Biochemist: The target is a P-loop containing nucleoside triphosphate hydrolase from Asteroideae.

Target sequence: MIGIWGMGGGGKTTLARAVYVHISTYFDCKSFIENVSEASKKFGLKELQEQVLSDVLYDENIYVKSVSDGKNLMKKILPSRKVLVVLDDVDDIEQLEALAGGPNWFTPGSKIIITTRDTHVLVAHHVKFIYNIN

Starting minibinder: MDLIERFMSDSQFRELIKSFDEEEKESLREILELAGKISKDPEMAVNLIRVILLVFFDDEDDDDDDDKWRRFRRELLRNLKKKLKKALKSQ

Backbone model:
């Protein structure tokens, strides 16, 4: 997992999207979840889980009953594919736990990029590479 | 100071590329020079290259000595250079 952090308006999302576009051809599946902090408040974490699963399975009809159900589905499905996942503007560890809960969710060729304004979230989730954009 | 020299002297970056051979380091320098020439925001362009390398070559979960990873690294560097040369021609 790679964390990108900086103050708001520092180009984190622009950088993460540019990386996503440039390297997506090296992966089987890709998902970019923009503005996780606001989207999770507005729609809920299970909706974001549905979006990731839909992108990975190429299926718009994914239904997740609860966040716990979504975690179990993601653990079952994500290891079968080499995926690129970008989680943009994360501000709560519960968001990471729901969307990218651990290394056993993924095959070794998969890559997860997280952008945040708060490095404490990255440290609490044990993200080892934290890049400061500033 | 030269943007490329600042980039190459960064401690996280030096650790990342310490396993690169001289040919790979030369390719990377050329890539950074091209990125600086074509971009309206050279610092963002250099950061893009850095993050791409960090994504593929973090040090926690693999054998750094595998010939498979070296071949992929060289292919990635070659593809980045090709893309940047193409972008330069379109200016």
């Amino acid at each position: 997992m790679i964390g990108i952090w900086g103050m708001g308006g520092g180009g984190k999302t622009t950088l993460a999207r540019a990386v996503y576009v440039h390297i997506s051809t090296y992966f089987d599946c890709k998902s970019f979840i923009e503005n996780v902090s606001e989207a999770s408040k507005k729609f809920g974490l299970k909706e974001l889980q549905e979006q990731v699963l839909s992108d990975v399975l190429y299926d718009e009809n994914i239904y997740v009953k609860s966040v716990s159900d979504g975690k179990n589905l993601m653990k079952k499905i994500l290891p079968s594919r080499k995926v690129l996942v970008v989680l943009d503007d994360v501000d709560d560890i519960e968001q990471l736990e729901a969307l990218a809960g651990g290394p056993n969710w993924f095959t070794p060729g998969s890559k997860i990029i997280i952008t945040t304004r708060d490095t404490h979230v990255l440290v609490a989730h044990h993200v080892k590479f934290i890049y400061n954009i500033n | 100071m030269d943007l490329i020299e600042r980039f190459m002297s960064d401690s996280q970056f030096r650790e990342l590329i310490k396993s690169f051979d001289e040919e790979e380091k030369e390719s990377l320098r050329e890539i950074l020079e091209l990125a600086g020439k074509i971009s309206k925001d050279p610092e963002m362009a250099v950061n893009l290259i850095r993050v791409i390398l960090l994504v593929f070559f973090d040090d926690e979960d693999d054998d750094d000595d595998d010939d498979k990873w070296r071949r992929f690294r060289r292919e990635l560097l070659r593809n980045l250079k090709k893309k940047l040369k193409k972008a330069l021609k379109s200016q």

Structural biologist: Every structure and outcome here is a computed prediction, and none is a measurement.

Biochemist: If the binder carried Leu48Ile+Glu75Arg, would it lose grip on the target?

Structural biologist: No, its predicted grip tightens, and this becomes the baseline. On the binder's fourth helix, Ile48 keeps leucine's nonpolar contacts with target Leu15 and Ala18 but gives up Val19. Position 75, on the fifth helix, has no lasting target contact before or after, so the contacts don't explain the gain.

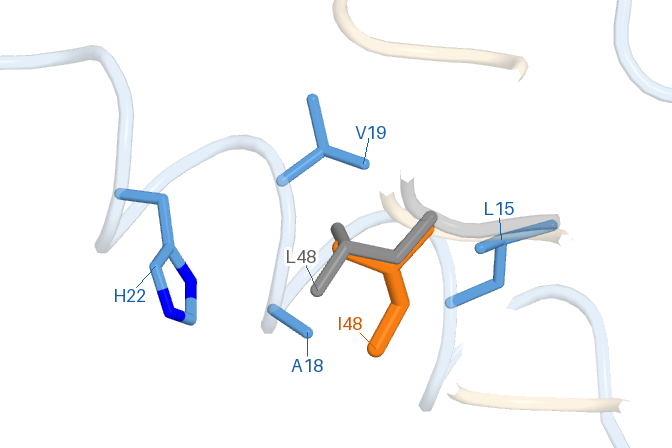
Leu48Ile near target Leu15, Ala18 and Val19, with the old side chain gray, the new one orange and target residues blue. Dashes in these pictures mark polar contacts in a single prediction; the discussion ignores those that don't recur across predictions.

Biochemist: Any binding penalty from Leu54Met+Phe72Ile?

Structural biologist: None predicted, and no bonus, so the baseline stands. Flexible Met54 keeps target Tyr131 and reaches Phe129, while Ile72 loses the ring's contact with target Tyr26. The two may offset each other.

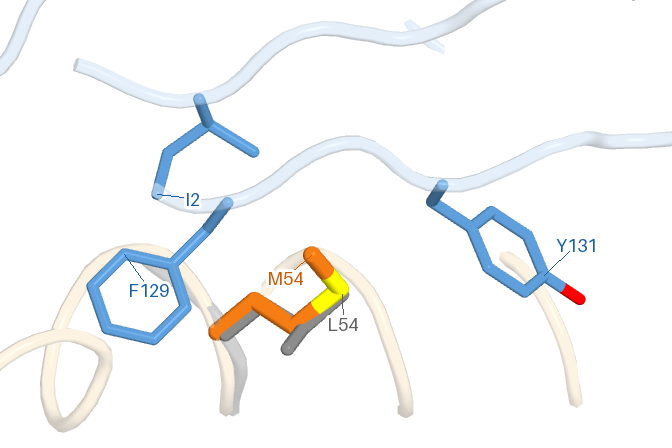
Leu54Met beside target Phe129 and Tyr131.

Biochemist: Is Gln12Lys+Phe56Leu something I'd regret ordering?

Structural biologist: Not really; predicted binding is about the same, and the baseline stays. Position 12, on the second helix, loses only a glancing touch on target Ile130 and Tyr131. Leu56 lets go of target Tyr26 but still covers Ile23 and Phe27, so a smaller hydrophobic residue seems adequate.

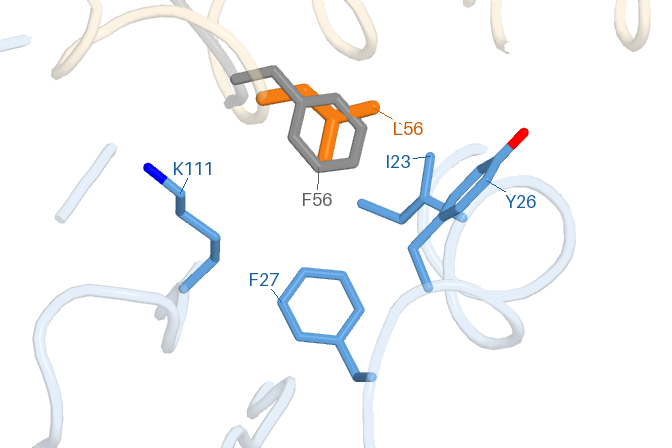
Phe56Leu with target Ile23, Tyr26 and Phe27.

Biochemist: True or false: Met44Ile+Val55Ala would cost the binder some binding.

Structural biologist: True, a great deal in the prediction, so we drop it. No reliable bound arrangement emerges. In the baseline, Met44 lies against target Gly11 and Leu15, and Val55 nestles against Ile23, Lys111 and Ile113. Shortening either could leave a gap.

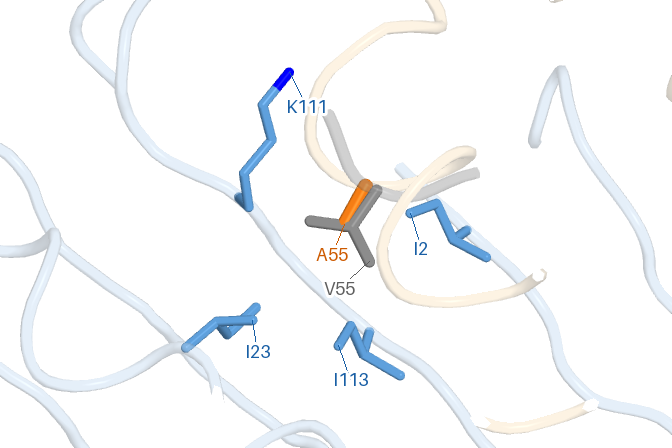
Val55Ala among target Ile2, Ile23, Lys111 and Ile113.

Biochemist: Would Asn47Ser+Ile48Thr loosen the grip?

Structural biologist: No, the modelled grip stays about level, and the baseline is unchanged. Ser47 still touches target Leu15 but loses asparagine's hydrogen bond and packing with Tyr131. Thr48, branched like isoleucine, keeps Ala18 and trades Leu15 for Val19. Small polar residues appear tolerable here.

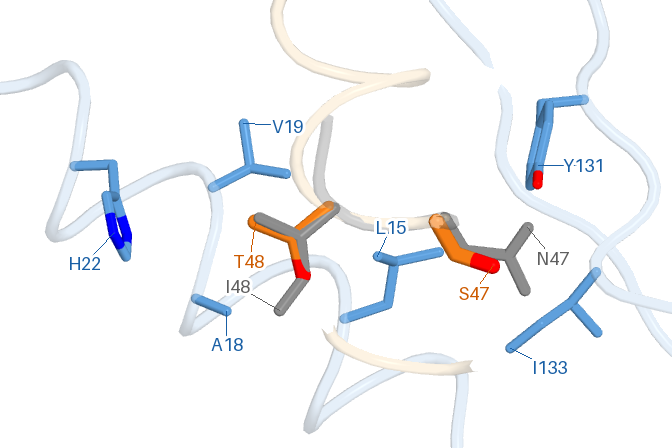
Ile48Thr and Asn47Ser near target Leu15, Ala18, Val19 and Tyr131.

Biochemist: Is there a penalty for Ile48Arg+Arg50Lys+Leu54Ile?

Structural biologist: Yes, a predicted penalty, so it's set aside. Arg48 brings charge to a nonpolar patch and loses target Leu15, and Lys50 lacks arginine's hydrogen bond to target Tyr131. Those changes may outweigh Ile54's added contacts with target Ile2 and Phe129.

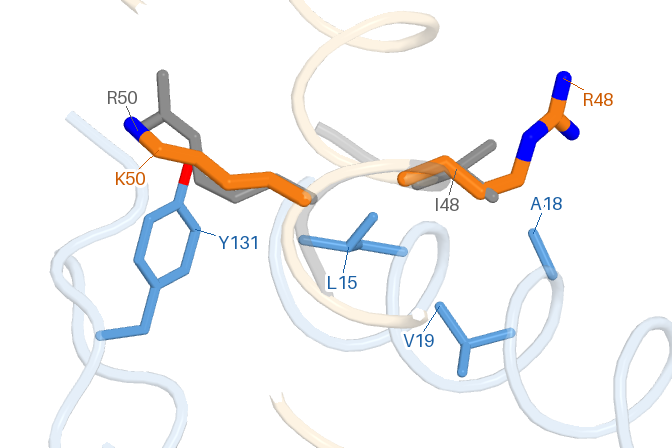
Ile48Arg and Arg50Lys with target Leu15, Ala18 and Tyr131.

Biochemist: Would I regret ordering Ile52Asp+Phe56Tyr+Asp58Glu?

Structural biologist: Probably; computed binding gets worse, and we keep the baseline. Asp52 hydrogen-bonds to target His22 but abandons greasy Val19 and Ile23, plausibly a poor trade. Tyr56 loses target Phe27, and binder Leu76 and Asn79 come off Tyr26. A new salt bridge from loop residue Glu58 to target Lys111 doesn't rescue it.

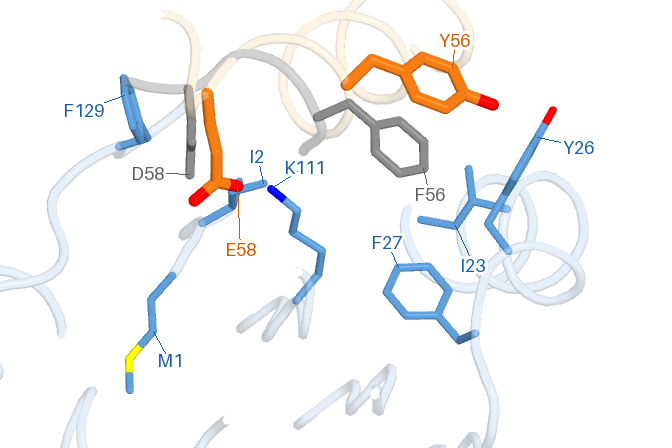
Asp58Glu and Phe56Tyr near target Ile23, Tyr26, Phe27 and Lys111.

Biochemist: True or false: Ile48Val+Arg50Gln+Leu54Met would sacrifice binding.

Structural biologist: False; predicted binding is retained, without a gain to displace the baseline. Val48 covers target Leu15, Ala18 and Val19, and Met54 adds Ile2. Gln50 preserves the hydrogen bond to target Tyr131, suggesting that position needs no positive charge.

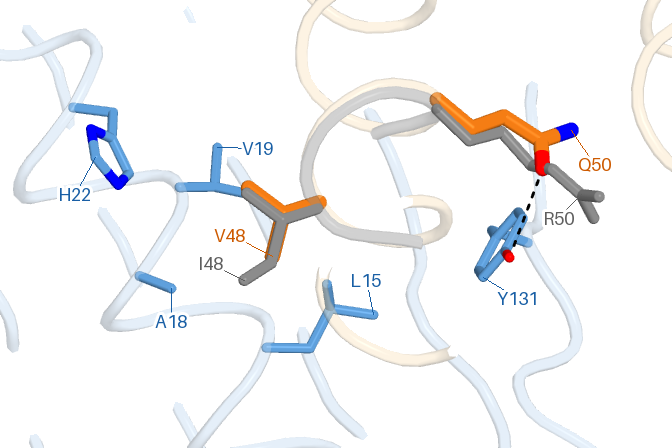
Ile48Val and Arg50Gln beside target Leu15, Ala18, Val19 and Tyr131.

Biochemist: Would a Phe13Leu+Phe56Leu+Leu84Phe candidate lose grip?

Structural biologist: No, the predicted grip tightens, making this the baseline. Position 13 stays off the target, and Leu56 matches phenylalanine's contacts with target Ile23, Tyr26 and Phe27. Phe84 newly reaches target His22, as does binder Ile52, while binder Arg75 settles against Tyr26. That wider coverage may help, though no mutation is isolated.

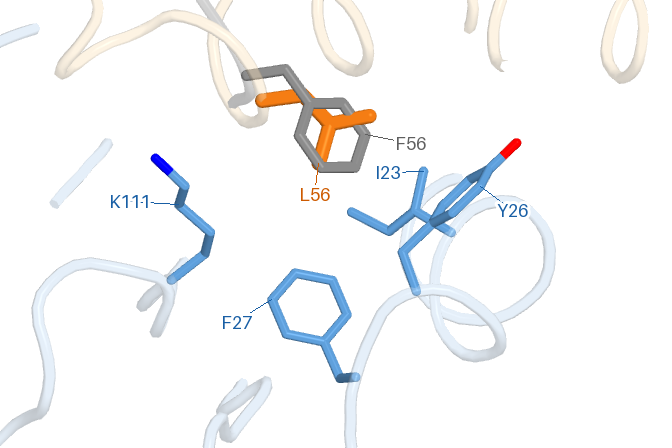
Phe56Leu against target Ile23, Tyr26 and Phe27.

Biochemist: Any penalty from Arg50Gln+Ile52Leu+Lys83Ala?

Structural biologist: Yes, a large predicted one, with no dependable complex, so it's discarded. Baseline Ile52 fits against target Val19, His22 and Ile23, and Lys83 hydrogen-bonds to His22's backbone. Since glutamine was tolerated in place of Arg50, beside target Tyr131, I suspect the reshaped 52 or truncated 83.

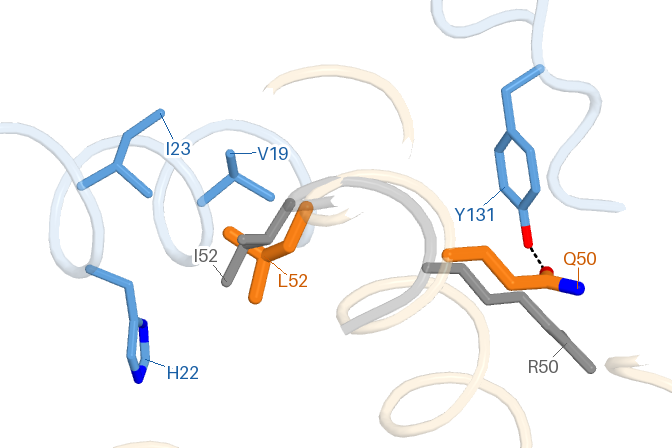
Ile52Leu and Arg50Gln near target Val19, His22, Ile23 and Tyr131.

Biochemist: Is Met44Ile+Asn47Ile an order I'd regret?

Structural biologist: Probably; predicted binding is far worse, and the baseline stays. The binder finds no convincing placement. Isoleucine cannot reproduce Asn47's side-chain hydrogen bond to target Tyr131, and at 44 it may lack methionine's reach toward target Gly11 and Leu15.

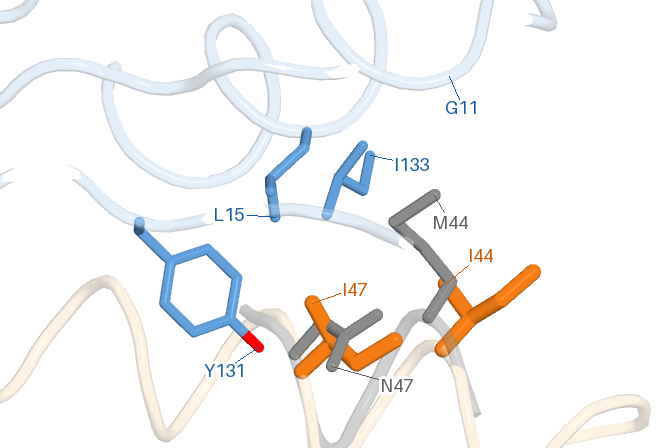
Asn47Ile and Met44Ile with target Gly11, Leu15 and Tyr131.

Biochemist: True or false: Met44Ile+Arg75Tyr+Asn79Asp would cost binding.

Structural biologist: True, the modelled loss is large, so we leave it. Ile44 slips off target Gly11 and Leu15. Asp79 keeps the hydrogen bond to target Tyr26, but Tyr75 only grazes the ring that arginine lay against, and binder Phe72 loses it. Every Met44Ile candidate has fared badly, though always alongside other mutations.

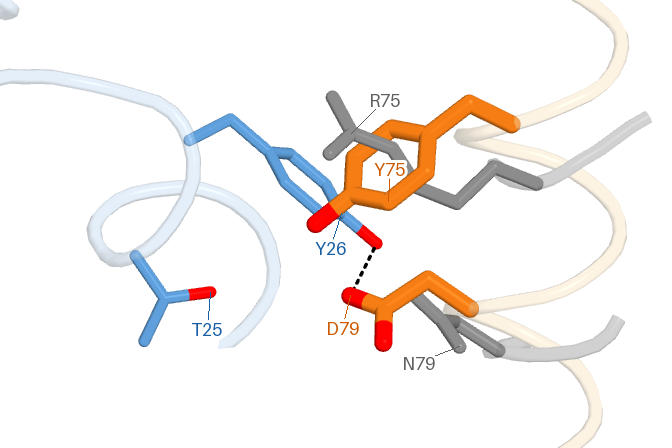
Asn79Asp and Arg75Tyr near target Thr25 and Tyr26.

Biochemist: Would the binder lose grip with Asn47Ser+Leu56Lys?

Structural biologist: Yes, its predicted grip loosens sharply, leaving no credible complex, and the baseline remains. Ser47, by target Leu15 and Tyr131, was tolerated earlier. The likelier cause is Lys56, which puts charge where leucine meets hydrophobic target Ile23, Tyr26 and Phe27.

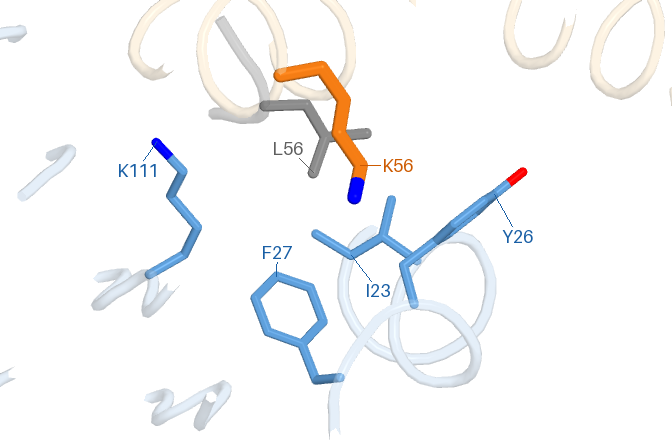
Leu56Lys beside target Ile23, Tyr26 and Phe27.

Biochemist: Does Leu16Ile+Leu76Val carry a penalty?

Structural biologist: None; it's a predicted bonus, and we adopt it. Position 16 stays clear of the target, and smaller Val76 still rests on target Tyr26. Elsewhere, binder Gln12 gains a hydrogen bond to target Ile130's backbone, Arg50 regains one to Tyr131, and Val55 contacts Ile23. The benefit may come indirectly, through how the helices sit.

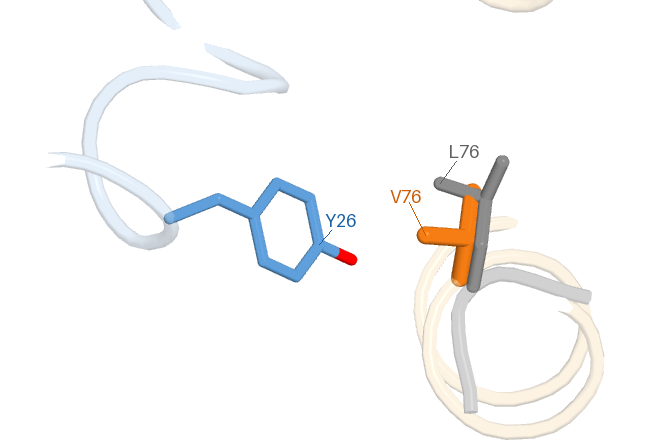
Leu76Val next to target Tyr26.

Biochemist: Would I regret Asp10Val+Lys83Asp?

Structural biologist: Not really; computed binding is essentially unchanged, and so is the baseline. Loop residue Val10 now brushes target Tyr131. Asp83 hydrogen-bonds to target His22 itself, where lysine bonded to its backbone, so either charge seems acceptable. Binder Gln12 and Arg50 lose their hydrogen bonds, while Gln12, Met44 and Asn47 gain some packing.

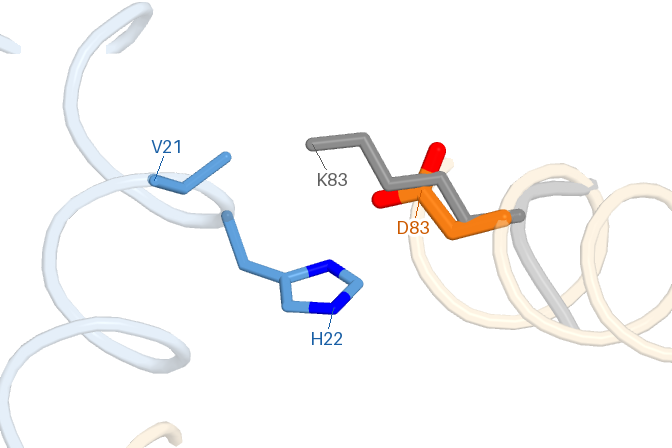
Lys83Asp near target Val21 and His22.

Biochemist: True or false: Arg50Met+Val51Phe+Ile52Leu+Asp59Val would cost binding.

Structural biologist: True, much is lost in the prediction, so it isn't kept. Met50 gives up the hydrogen bond to target Tyr131, and Val59 the salt bridge to Lys111. Bulky Phe51 reaches target Ile2 and Ile4 but leaves Val19, while Leu52 loses Val19 and His22. Phe51 may pry the helix out of position, but the blame can't be divided.

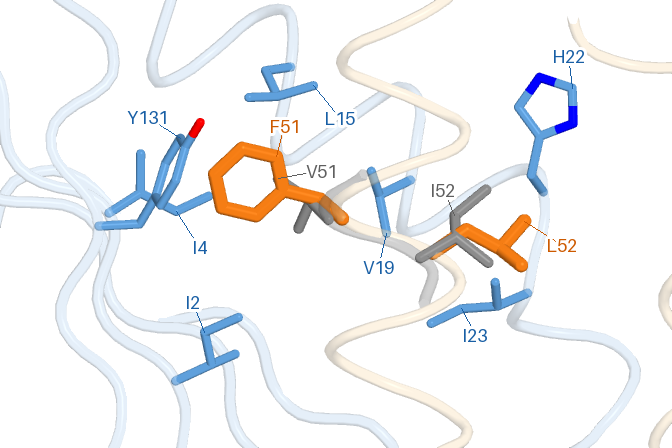
Val51Phe and Ile52Leu among target Ile2, Ile4, Val19, His22 and Ile23.

Biochemist: If Ile4Leu+Glu43Gln+Asn47Ser+Lys83Asp were made, would it lose grip?

Structural biologist: No, its predicted grip tightens, and it becomes the baseline. Binder positions 4 and 43 have no lasting target contact either way. Ser47 keeps the hydrogen bond to target Tyr131 and adds Leu15, while Asp83 bonds to His22. Binder Gln12 and Leu54 pick up target Phe129 and Ile2, respectively, though Gln12 and Arg50 lose hydrogen bonds. Ser47 and Asp83 each appeared in neutral candidates, so neither earns sole credit.

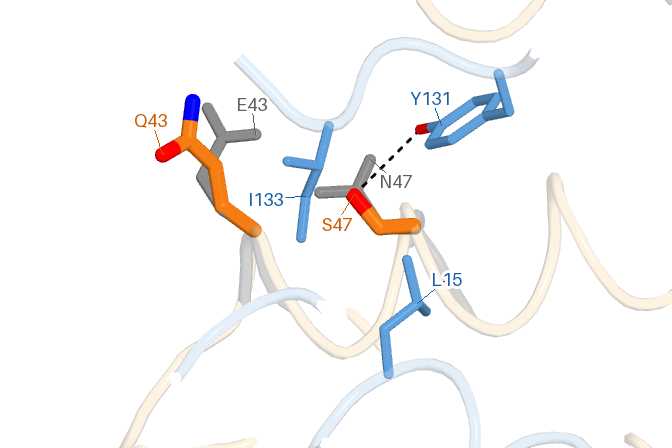
Asn47Ser and Glu43Gln with target Leu15, Tyr131 and Ile133.

Biochemist: Which design is best overall?

Structural biologist: That one, predicted to bind far better than the start, with a confidently modelled interface. It carries Ile4Leu+Phe13Leu+Leu16Ile+Glu43Gln+Asn47Ser+Leu48Ile+Phe56Leu+Glu75Arg+Leu76Val+Lys83Asp+Leu84Phe.

Its sequence: MDLLERFMSDSQLREIIKSFDEEEKESLREILELAGKISKDPQMAVSIIRVILLVLFDDEDDDDDDDKWRRFRRRVLRNLKKDFKKALKSQ

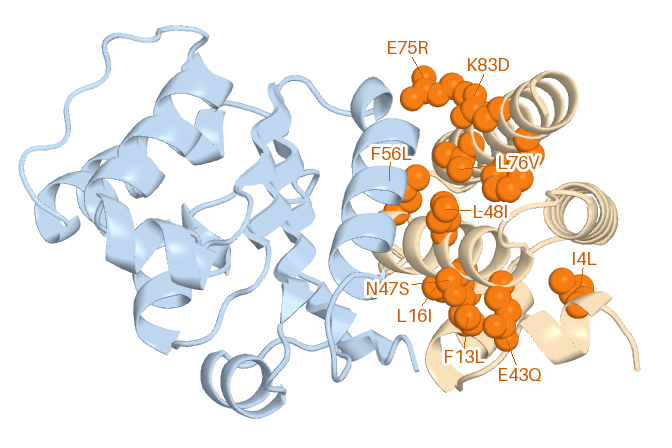
The whole final complex, with the target pale blue, the binder pale orange and side chains that differ from the start as orange spheres.

Biochemist: So what does this target want from a binder?

Structural biologist: The predictions favor a hydrophobic stripe along the binder's fourth helix. That means methionine at 44 for target Gly11 and Leu15, and a compact branched residue at 48 for Leu15 and Ala18. Val51, Ile52 and Val55 cover target Val19, Ile23 and the neighboring strands, and leucine or phenylalanine at 56 meets Ile23, Tyr26 and Phe27.

Around that stripe, they favor serine or asparagine at 47 and arginine or glutamine at 50, both facing target Tyr131, with leucine or methionine at 54. An acidic loop residue at 58 or 59 pairs with target Lys111. On the fifth helix, Phe72, Arg75, Val76 and Asn79 surround target Tyr26, and a hydrogen-bonding residue at 83 meets His22.

They disfavor charge at 48, 52 or 56, isoleucine at 44, leucine at 52, and resizing Val51 or Val55. Since mutations always came in groups, each preference is an inference.